Engineer: The target is an RNA polymerase sigma factor 70 region 4 type 2 domain-containing protein from Chitinophagaceae, possibly just one domain of it.

Target sequence: MNTPWKNIAEGQRDAYSKVYLLLYTRFYNYGLKFTPDETVVEDAIQEVLLSIWVDRRQLTGIANPEAYFFSSFRNNLFRKLKALSKQLPAEMIEPEPEFARDAILIDQEIHHELRARLQKALDSLTARQREAIFLRFYEGLSYEDVAEALGITTKATYKIVARALLELKGNMSLPLTVLLALLRHAH

Starting minibinder: DLTYEEAYKKLKKLAKKNKDAKVYYKFIFGDEDIDSLSYDEAYKKLKDYAKNPIHWRMLKRFIKKNQ

Co-folded model of the target and the binder:
């Protein structure tokens, strides 16, 4: 367990405040990939962040708290979105929440032509592939942590990411090392 | 739309009957008895906490949702 999470478990308010602001920003950005509804996203964030403090003594039993709370946030958000969908007339009910096709944005510092090509290649991925790429390369989660966040096996995560990278490499006609460097400019 | 005074009074009232509100109150104002803090002390603590606009917005949302 890394130092900020241990300090939270011990009741250190300043450690929680720092993690709160960091996770708020990450969850807000991640949640907007599934819905434009900022109110629902912030409701999910609030519930997860409050639970970190309320149940802080149980943090020592969590091997990967960051991945655990990404999963917790994702599950909370999806539950809220499904509940809202059931309040709509049947003809307006939307599909299950998915990581949006054009949700990943590339930094403006990337040359316009290259940025446009990468954006188009990302848009061609499946929703699951885009989400895995985002969590792995922008959020920097390990393969094991991405697997936990998505609720799948590590082996399945390797396959999803490998297929996504292969498709991007093919569409971009770039060496893998260059592609990986470009993905660091995603958000 | 909530002032700091209104937010303090509402959160204090919620903290007497709502477990999560009590945790939130104690996080902002300390572990002391809810009724032991003077208004001026409470105002200073809330203002310091809410100087980050994310904290202020989320506190207001919590209060509104739980009324």
């Amino acid at each position: 367990m890394n130092t900020p999470w241990k300090n939270i478990a011990e009741g250190q308010r300043d450690a929680y405040s720092k993690v709160y602001l960091l996770l708020y920003t990450r969850f807000y950005n991640y949640g907007l990939k599934f819905t434009p509804d900022e109110t629902v996203v912030e409701d999910a964030i609030q519930e997860v962040l409050l639970s970190i403090w309320v149940d802080r003594r149980q943090l020592t039993g969590i091997a990967n708290p960051e991945a655990y709370f990404f999963s917790s946030f994702r599950n909370n958000l999806f539950r809220k979105l499904k509940a809202l969908s059931k309040q709509l007339p049947a003809e307006m009910i939307e599909p299950e929440p998915e990581f949006a096709r054009d949700a990943i944005l590339i930094d403006q510092e990337i040359h316009h032509e290259l940025r446009a090509r990468l954006q188009k290649a990302l848009d061609s991925l499946t929703a699951r592939q885009r989400e895995a790429i985002f969590l792995r390369f922008y959020e920097g989660l390990s393969y094991e942590d991405v697997a936990e966040a998505l609720g799948i096996t590590t082996k399945a995560t390797y396959k999803i990411v490998a297929r996504a990278l292969l498709e991007l490499k093919g569409n971009m006609s770039l060496p893998l090392t260059v592609l990986l460097a470009l993905l660091r400019h995603a958000h | 739309d909530l002032t700091y005074e209104e937010a303090y009074k509402k959160l204090k009232k919620l903290a007497k009957k709502n477990k999560d509100a009590k945790v939130y109150y104690k996080f902002i104002f300390g572990d002391e008895d809810i009724d032991s803090l003077s208004y001026d002390e409470a105002y200073k603590k809330l203002k310091d906490y809410a100087k980050n606009p994310i904290h202020w917005r989320m506190l207001k949302r919590f209060i509104k949702k739980n009324q």

Analyst: All the structures and outcomes here are model predictions, and none is an experimental measurement.

Engineer: If I change the binder's Asp20 to Tyr, does binding go down?

Analyst: No, predicted binding goes up. In the binder's second helix, Asp20 rests against target Leu50, whereas Tyr reaches target Val54. An aromatic ring probably suits this hydrophobic patch better than a carboxylate does. Tyr20 enters the working design.

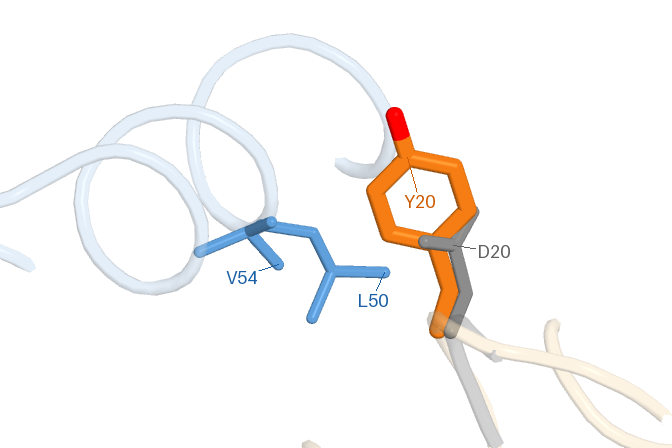
Binder Asp20 to Tyr beside target Leu50 and Val54, with the old side chain gray, the new one orange and target residues blue. In every panel, a dashed line is a polar contact in that particular model; only those that persist from model to model count as bonds in the text.

Engineer: Tell me whether the Asn52 to Gly variant gains or loses affinity.

Analyst: It loses a great deal of predicted affinity, so Asn52 stays. This loop residue only grazes target Leu21, and Gly makes no lasting contact. Binder His55 also loses target Tyr20, and binder Met58 loses target Ile45. A more flexible loop may unsettle the fourth helix, which carries both.

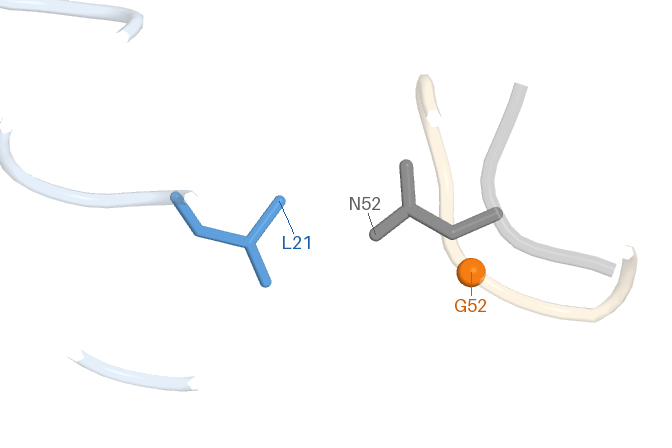
Binder Asn52 to Gly, with target Leu21.

Engineer: Should I expect Met58 to Tyr to leave binding intact, or change it?

Analyst: Expect a change, much for the worse. Met58 nestles among target Tyr24, Glu42, Ile45 and Gln46, with a backbone hydrogen bond to Gln46. With Tyr, no reliable complex emerges. A rigid ring presumably cannot fit where the flexible Met does, and Met58 is kept.

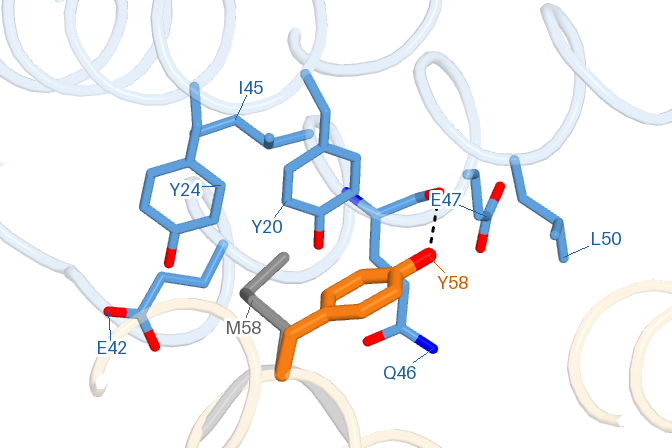
Binder Met58 to Tyr, with target Tyr20, Tyr24, Glu42, Ile45, Gln46, Glu47 and Leu50.

Engineer: If I introduce Tyr24 to Val and Arg61 to Ala together, does binding drop?

Analyst: Yes, the prediction falls sharply, and neither is adopted. Binder Tyr24, in the second helix, lies against target Leu50. Binder Arg61, in the fourth, hydrogen-bonds to the backbone of target Thr39 and forms salt bridges with Glu42 and Asp43. The variant has no dependable binding geometry, and either shortened side chain could be responsible.

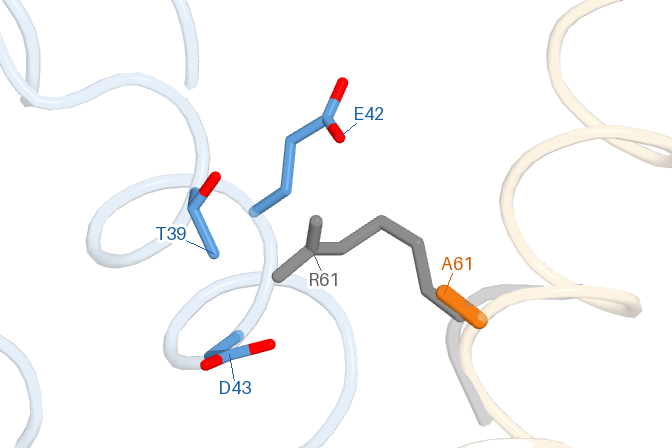
Binder Arg61 to Ala, with target Thr39, Glu42 and Asp43.

Engineer: Does Arg61 to Met, by itself, gain or lose affinity?

Analyst: Neither; predicted affinity is about the same. Met gives up the hydrogen bond and salt bridges but still leans on target Glu42 and Asp43. Binder Lys65 picks up a salt bridge with Asp43, which may compensate. The working design keeps Arg61.

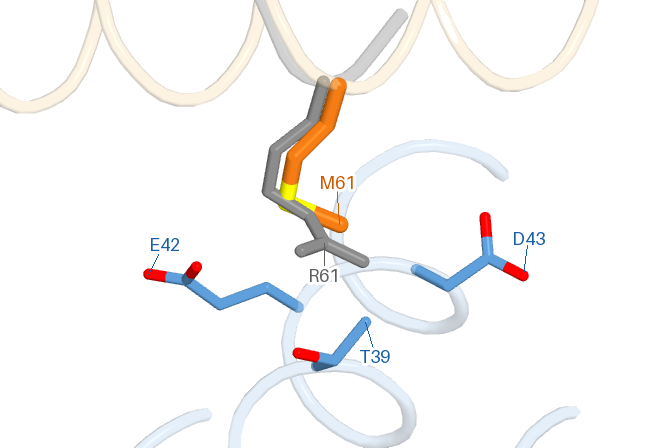
Binder Arg61 to Met, with target Thr39, Glu42 and Asp43.

Engineer: Would Phe27 to Gln with Asp31 to Ser leave binding intact, or change it?

Analyst: Change it for the better, in the model, and both are carried forward. In the second helix, Gln27 retains Phe's contacts with target Arg13 and Tyr16, including a backbone hydrogen bond to Arg13, but leaves Trp53. Loop position 31 has no stable contact in the working design or the variant. Binder Val23 shifts from target Val54 to Tyr16 and Leu50, while binder Lys19 meets Val54. The helix may sit better, though I cannot credit either replacement alone.

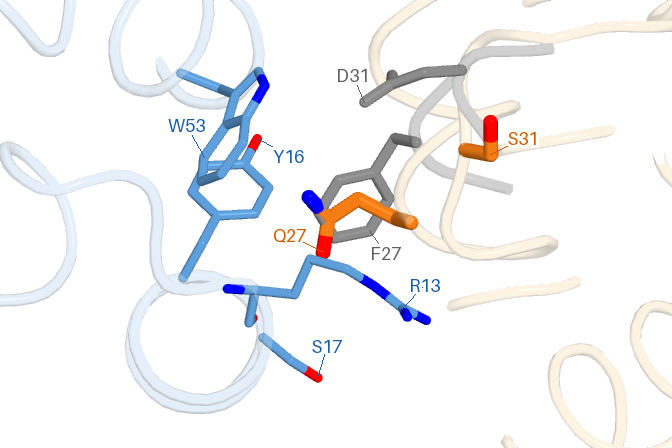
Binder Phe27 to Gln and Asp31 to Ser, with target Arg13, Tyr16, Ser17 and Trp53.

Engineer: If I now return the binder's Tyr20 to Asp, does binding go down?

Analyst: Yes, it is predicted to drop steeply. Tyr20 now covers both target Leu50 and Val54, and with Asp the model cannot place the binder convincingly. That again suggests this patch prefers a large ring to a small charged group. Tyr20 stays.

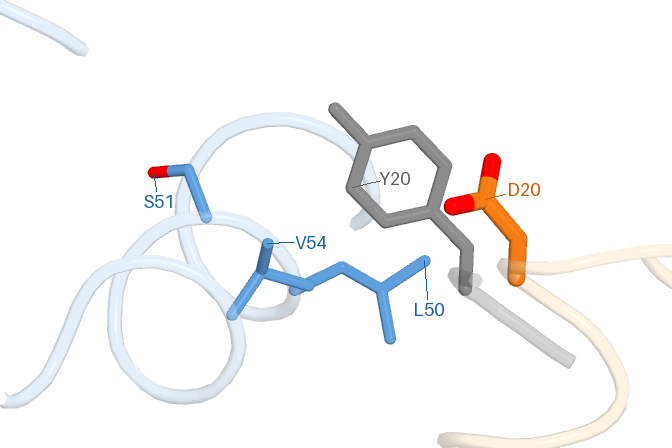
Binder Tyr20 to Asp, with target Leu50, Ser51 and Val54.

Engineer: Tell me whether combining Ile28 to Arg and Arg61 to Met gains or loses affinity.

Analyst: It loses heavily in the prediction, with no trustworthy complex, and the pair is dropped. Binder Ile28, in the second helix, just brushes target Arg13, while Arg61 pairs with target Glu42 and Asp43. Met61 was tolerated earlier, so Arg28 is suspect, perhaps through repulsion from Arg13. The working design has changed since, however, so the blame is uncertain.

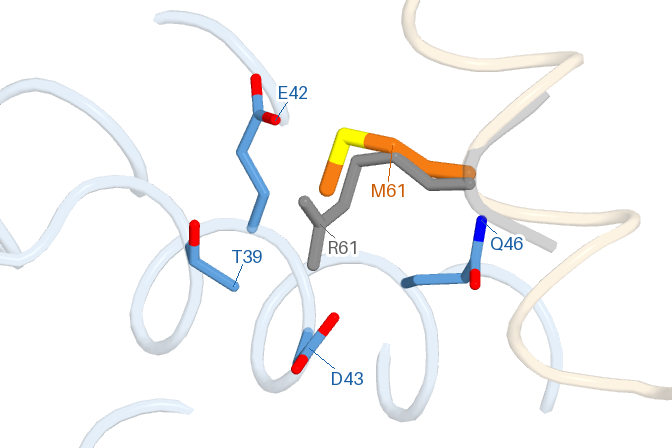
Binder Arg61 to Met, laid onto the earlier design's pose, with target Thr39, Glu42, Asp43 and Gln46.

Engineer: Should I expect Asn52 to Tyr plus Phe62 to Glu to preserve binding, or change it?

Analyst: Expect it to get far worse, so neither is kept. Binder Asn52 skims target Leu21, and binder Phe62, in the fourth helix, lies across target Gln46 and Leu50. The variant finds no convincing fit. Disturbing the loop or putting a charge beside Leu50 could each explain that.

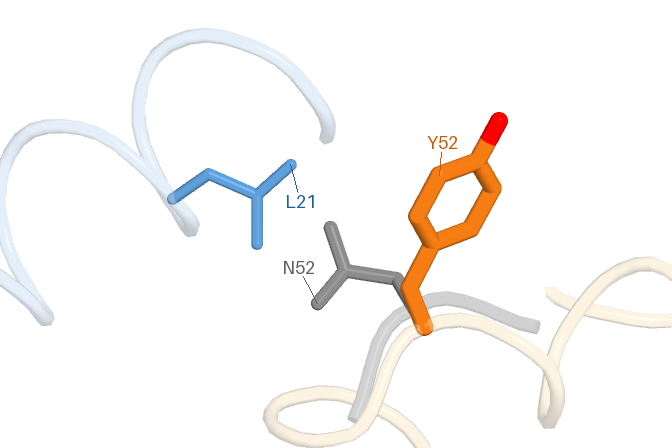
Binder Asn52 to Tyr, laid onto the earlier design's pose, with target Leu21.

Engineer: If I introduce Lys26 to Glu, does binding drop?

Analyst: No, computed binding improves, and Glu26 joins the working design. In the second helix, Lys26 rests on target Trp53 and makes a backbone hydrogen bond to Arg13; Glu instead hydrogen-bonds to Trp53. Binder Gln27 trades its backbone bond to Arg13 for a hydrogen bond to target Ser17, and binder Gly30 takes up a backbone bond to Arg13. A negative charge plausibly suits the neighborhood of that arginine.

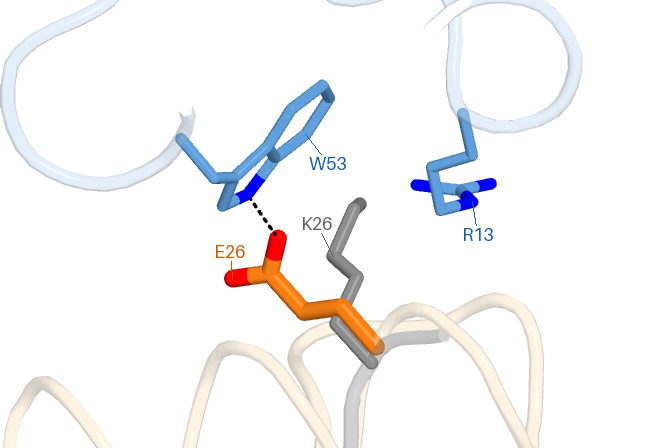
Binder Lys26 to Glu, with target Arg13 and Trp53.

Engineer: Does the Glu26 to Asp variant gain or lose affinity?

Analyst: Neither; modelled affinity hardly moves, and Glu26 remains. The shorter Asp loses the bond to target Trp53 and only grazes Arg13. Binder Gly30 also lets go of Arg13, and binder His55 of target Tyr20. Charge may therefore matter more here than any particular hydrogen bond.

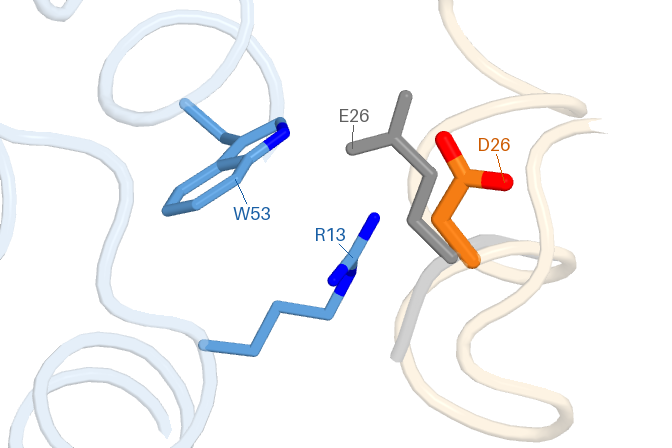
Binder Glu26 to Asp, with target Arg13 and Trp53.

Engineer: Should I expect Gln27 to Glu to leave binding intact, or change it?

Analyst: Expect it to stay essentially intact. Glu27 keeps the hydrogen bond to target Ser17 but no longer rests on Arg13 and Tyr16. Binder Glu26 swaps its bond with target Trp53 for a salt bridge with Arg13, while binder Gly30 and His55 each lose a contact. Gains and losses seem to cancel, and Gln27 stays.

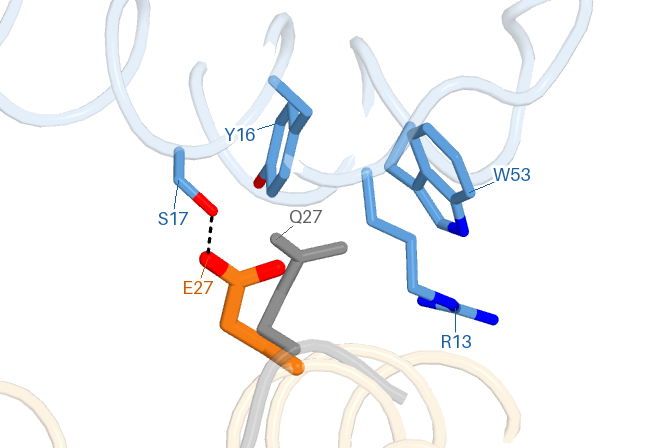
Binder Gln27 to Glu, with target Arg13, Tyr16, Ser17 and Trp53.

Engineer: If I change Phe62 to Gln, does binding go down?

Analyst: No, predicted binding holds roughly steady. Gln keeps contact with target Gln46 but not Leu50. Binder Glu26 gains a backbone bond to target Arg13, while binder Gln27 loses target Ser17, Gly30 loses Arg13 and Met58 loses Ile45. The contacts do not explain why this costs so little, but the ring appears dispensable. The working design retains Phe62.

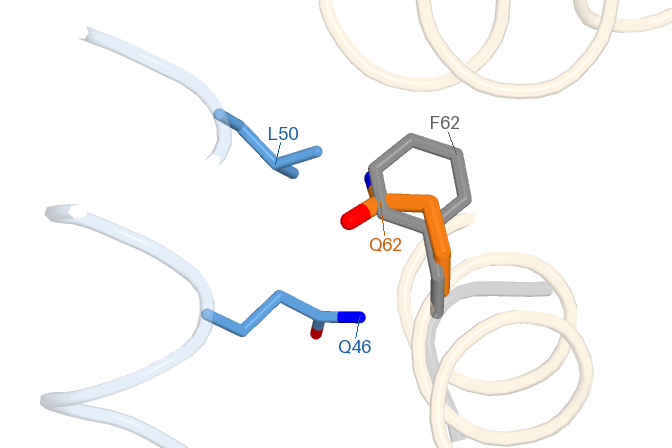
Binder Phe62 to Gln, with target Gln46 and Leu50.

Engineer: Tell me whether Glu26 to Arg gains or loses affinity.

Analyst: It loses predicted affinity, so Glu26 is kept. Arg gives up the hydrogen bond to target Trp53, lies against Trp53 and Arg13, and makes a backbone bond to Arg13. It also brings positive charge close to target Arg56, while binder Lys65 nears target Lys80. Repulsion would fit both Lys and Arg faring worse than Glu at position 26.

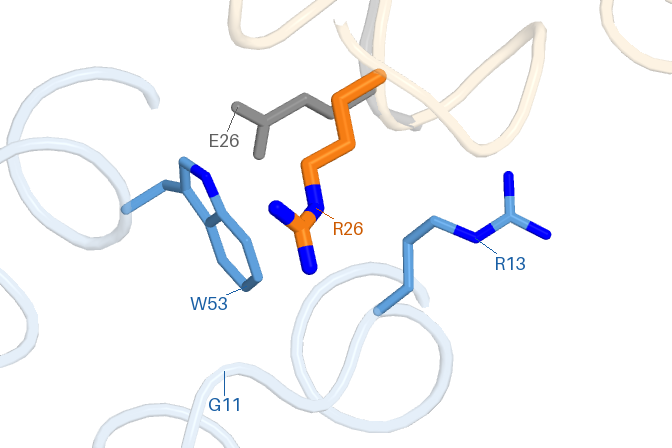
Binder Glu26 to Arg, with target Gly11, Arg13 and Trp53.

Engineer: Would Glu26 to Lys with Arg57 to Tyr leave binding intact, or change it?

Analyst: Change it greatly for the worse, the model predicts, and neither is adopted. Binder Glu26 bonds to target Trp53, and binder Arg57, in the fourth helix, hydrogen-bonds to target Tyr24 and forms a salt bridge with Glu42. The variant has no credible bound arrangement. Lys26 alone just restores the previous working design, which did have one, so Tyr57 probably causes the collapse.

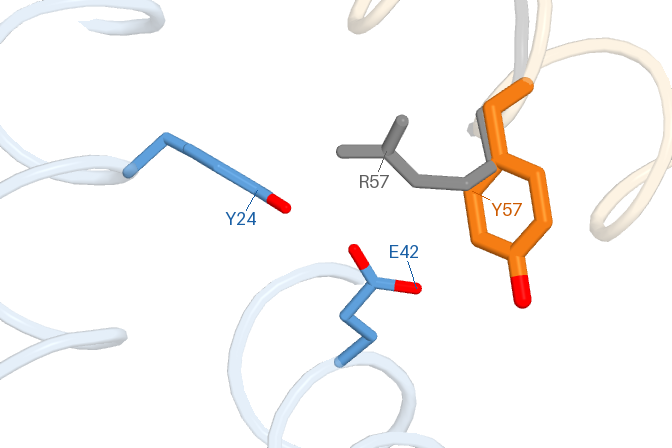
Binder Arg57 to Tyr, laid onto the earlier design's pose, with target Tyr24 and Glu42.

Engineer: Which design comes out best overall?

Analyst: The one carrying Asp20 to Tyr, Lys26 to Glu, Phe27 to Gln and Asp31 to Ser. It is predicted to bind far better than the starting design, with a confidently modelled interface.

Final sequence: DLTYEEAYKKLKKLAKKNKYAKVYYEQIFGSEDIDSLSYDEAYKKLKDYAKNPIHWRMLKRFIKKNQ

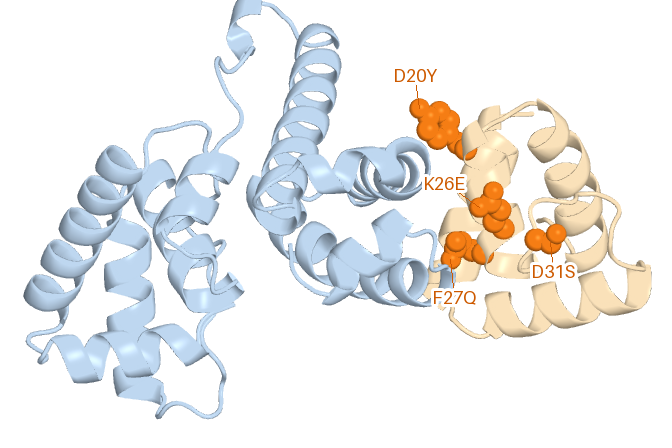
The whole final complex, with the target pale blue, the binder pale orange and side chains that differ from the start as orange spheres.

Engineer: What does this target want from a binder?

Analyst: The predictions favor two helices sharing the interface. On the binder's second helix, Tyr20, Val23 and Tyr24 cover the hydrophobic surface around target Leu50, with Tyr20 extending to Val54. Near target Arg13 and Trp53, they favor an acidic residue at binder position 26, and accept Gln or Glu at 27, facing target Ser17.

On the fourth helix, binder Ile54 and His55 cover target Leu21, flexible Met58 fits beside target Ile45 and Gln46, and Arg57 pairs with target Glu42. Positions 61 and 62 look more forgiving, accepting Met and Gln respectively as single replacements, without gain.

The predictions argue against Asp at binder position 20, positive charge at 26, Gly at loop position 52, and Tyr at 58 or, probably, 57.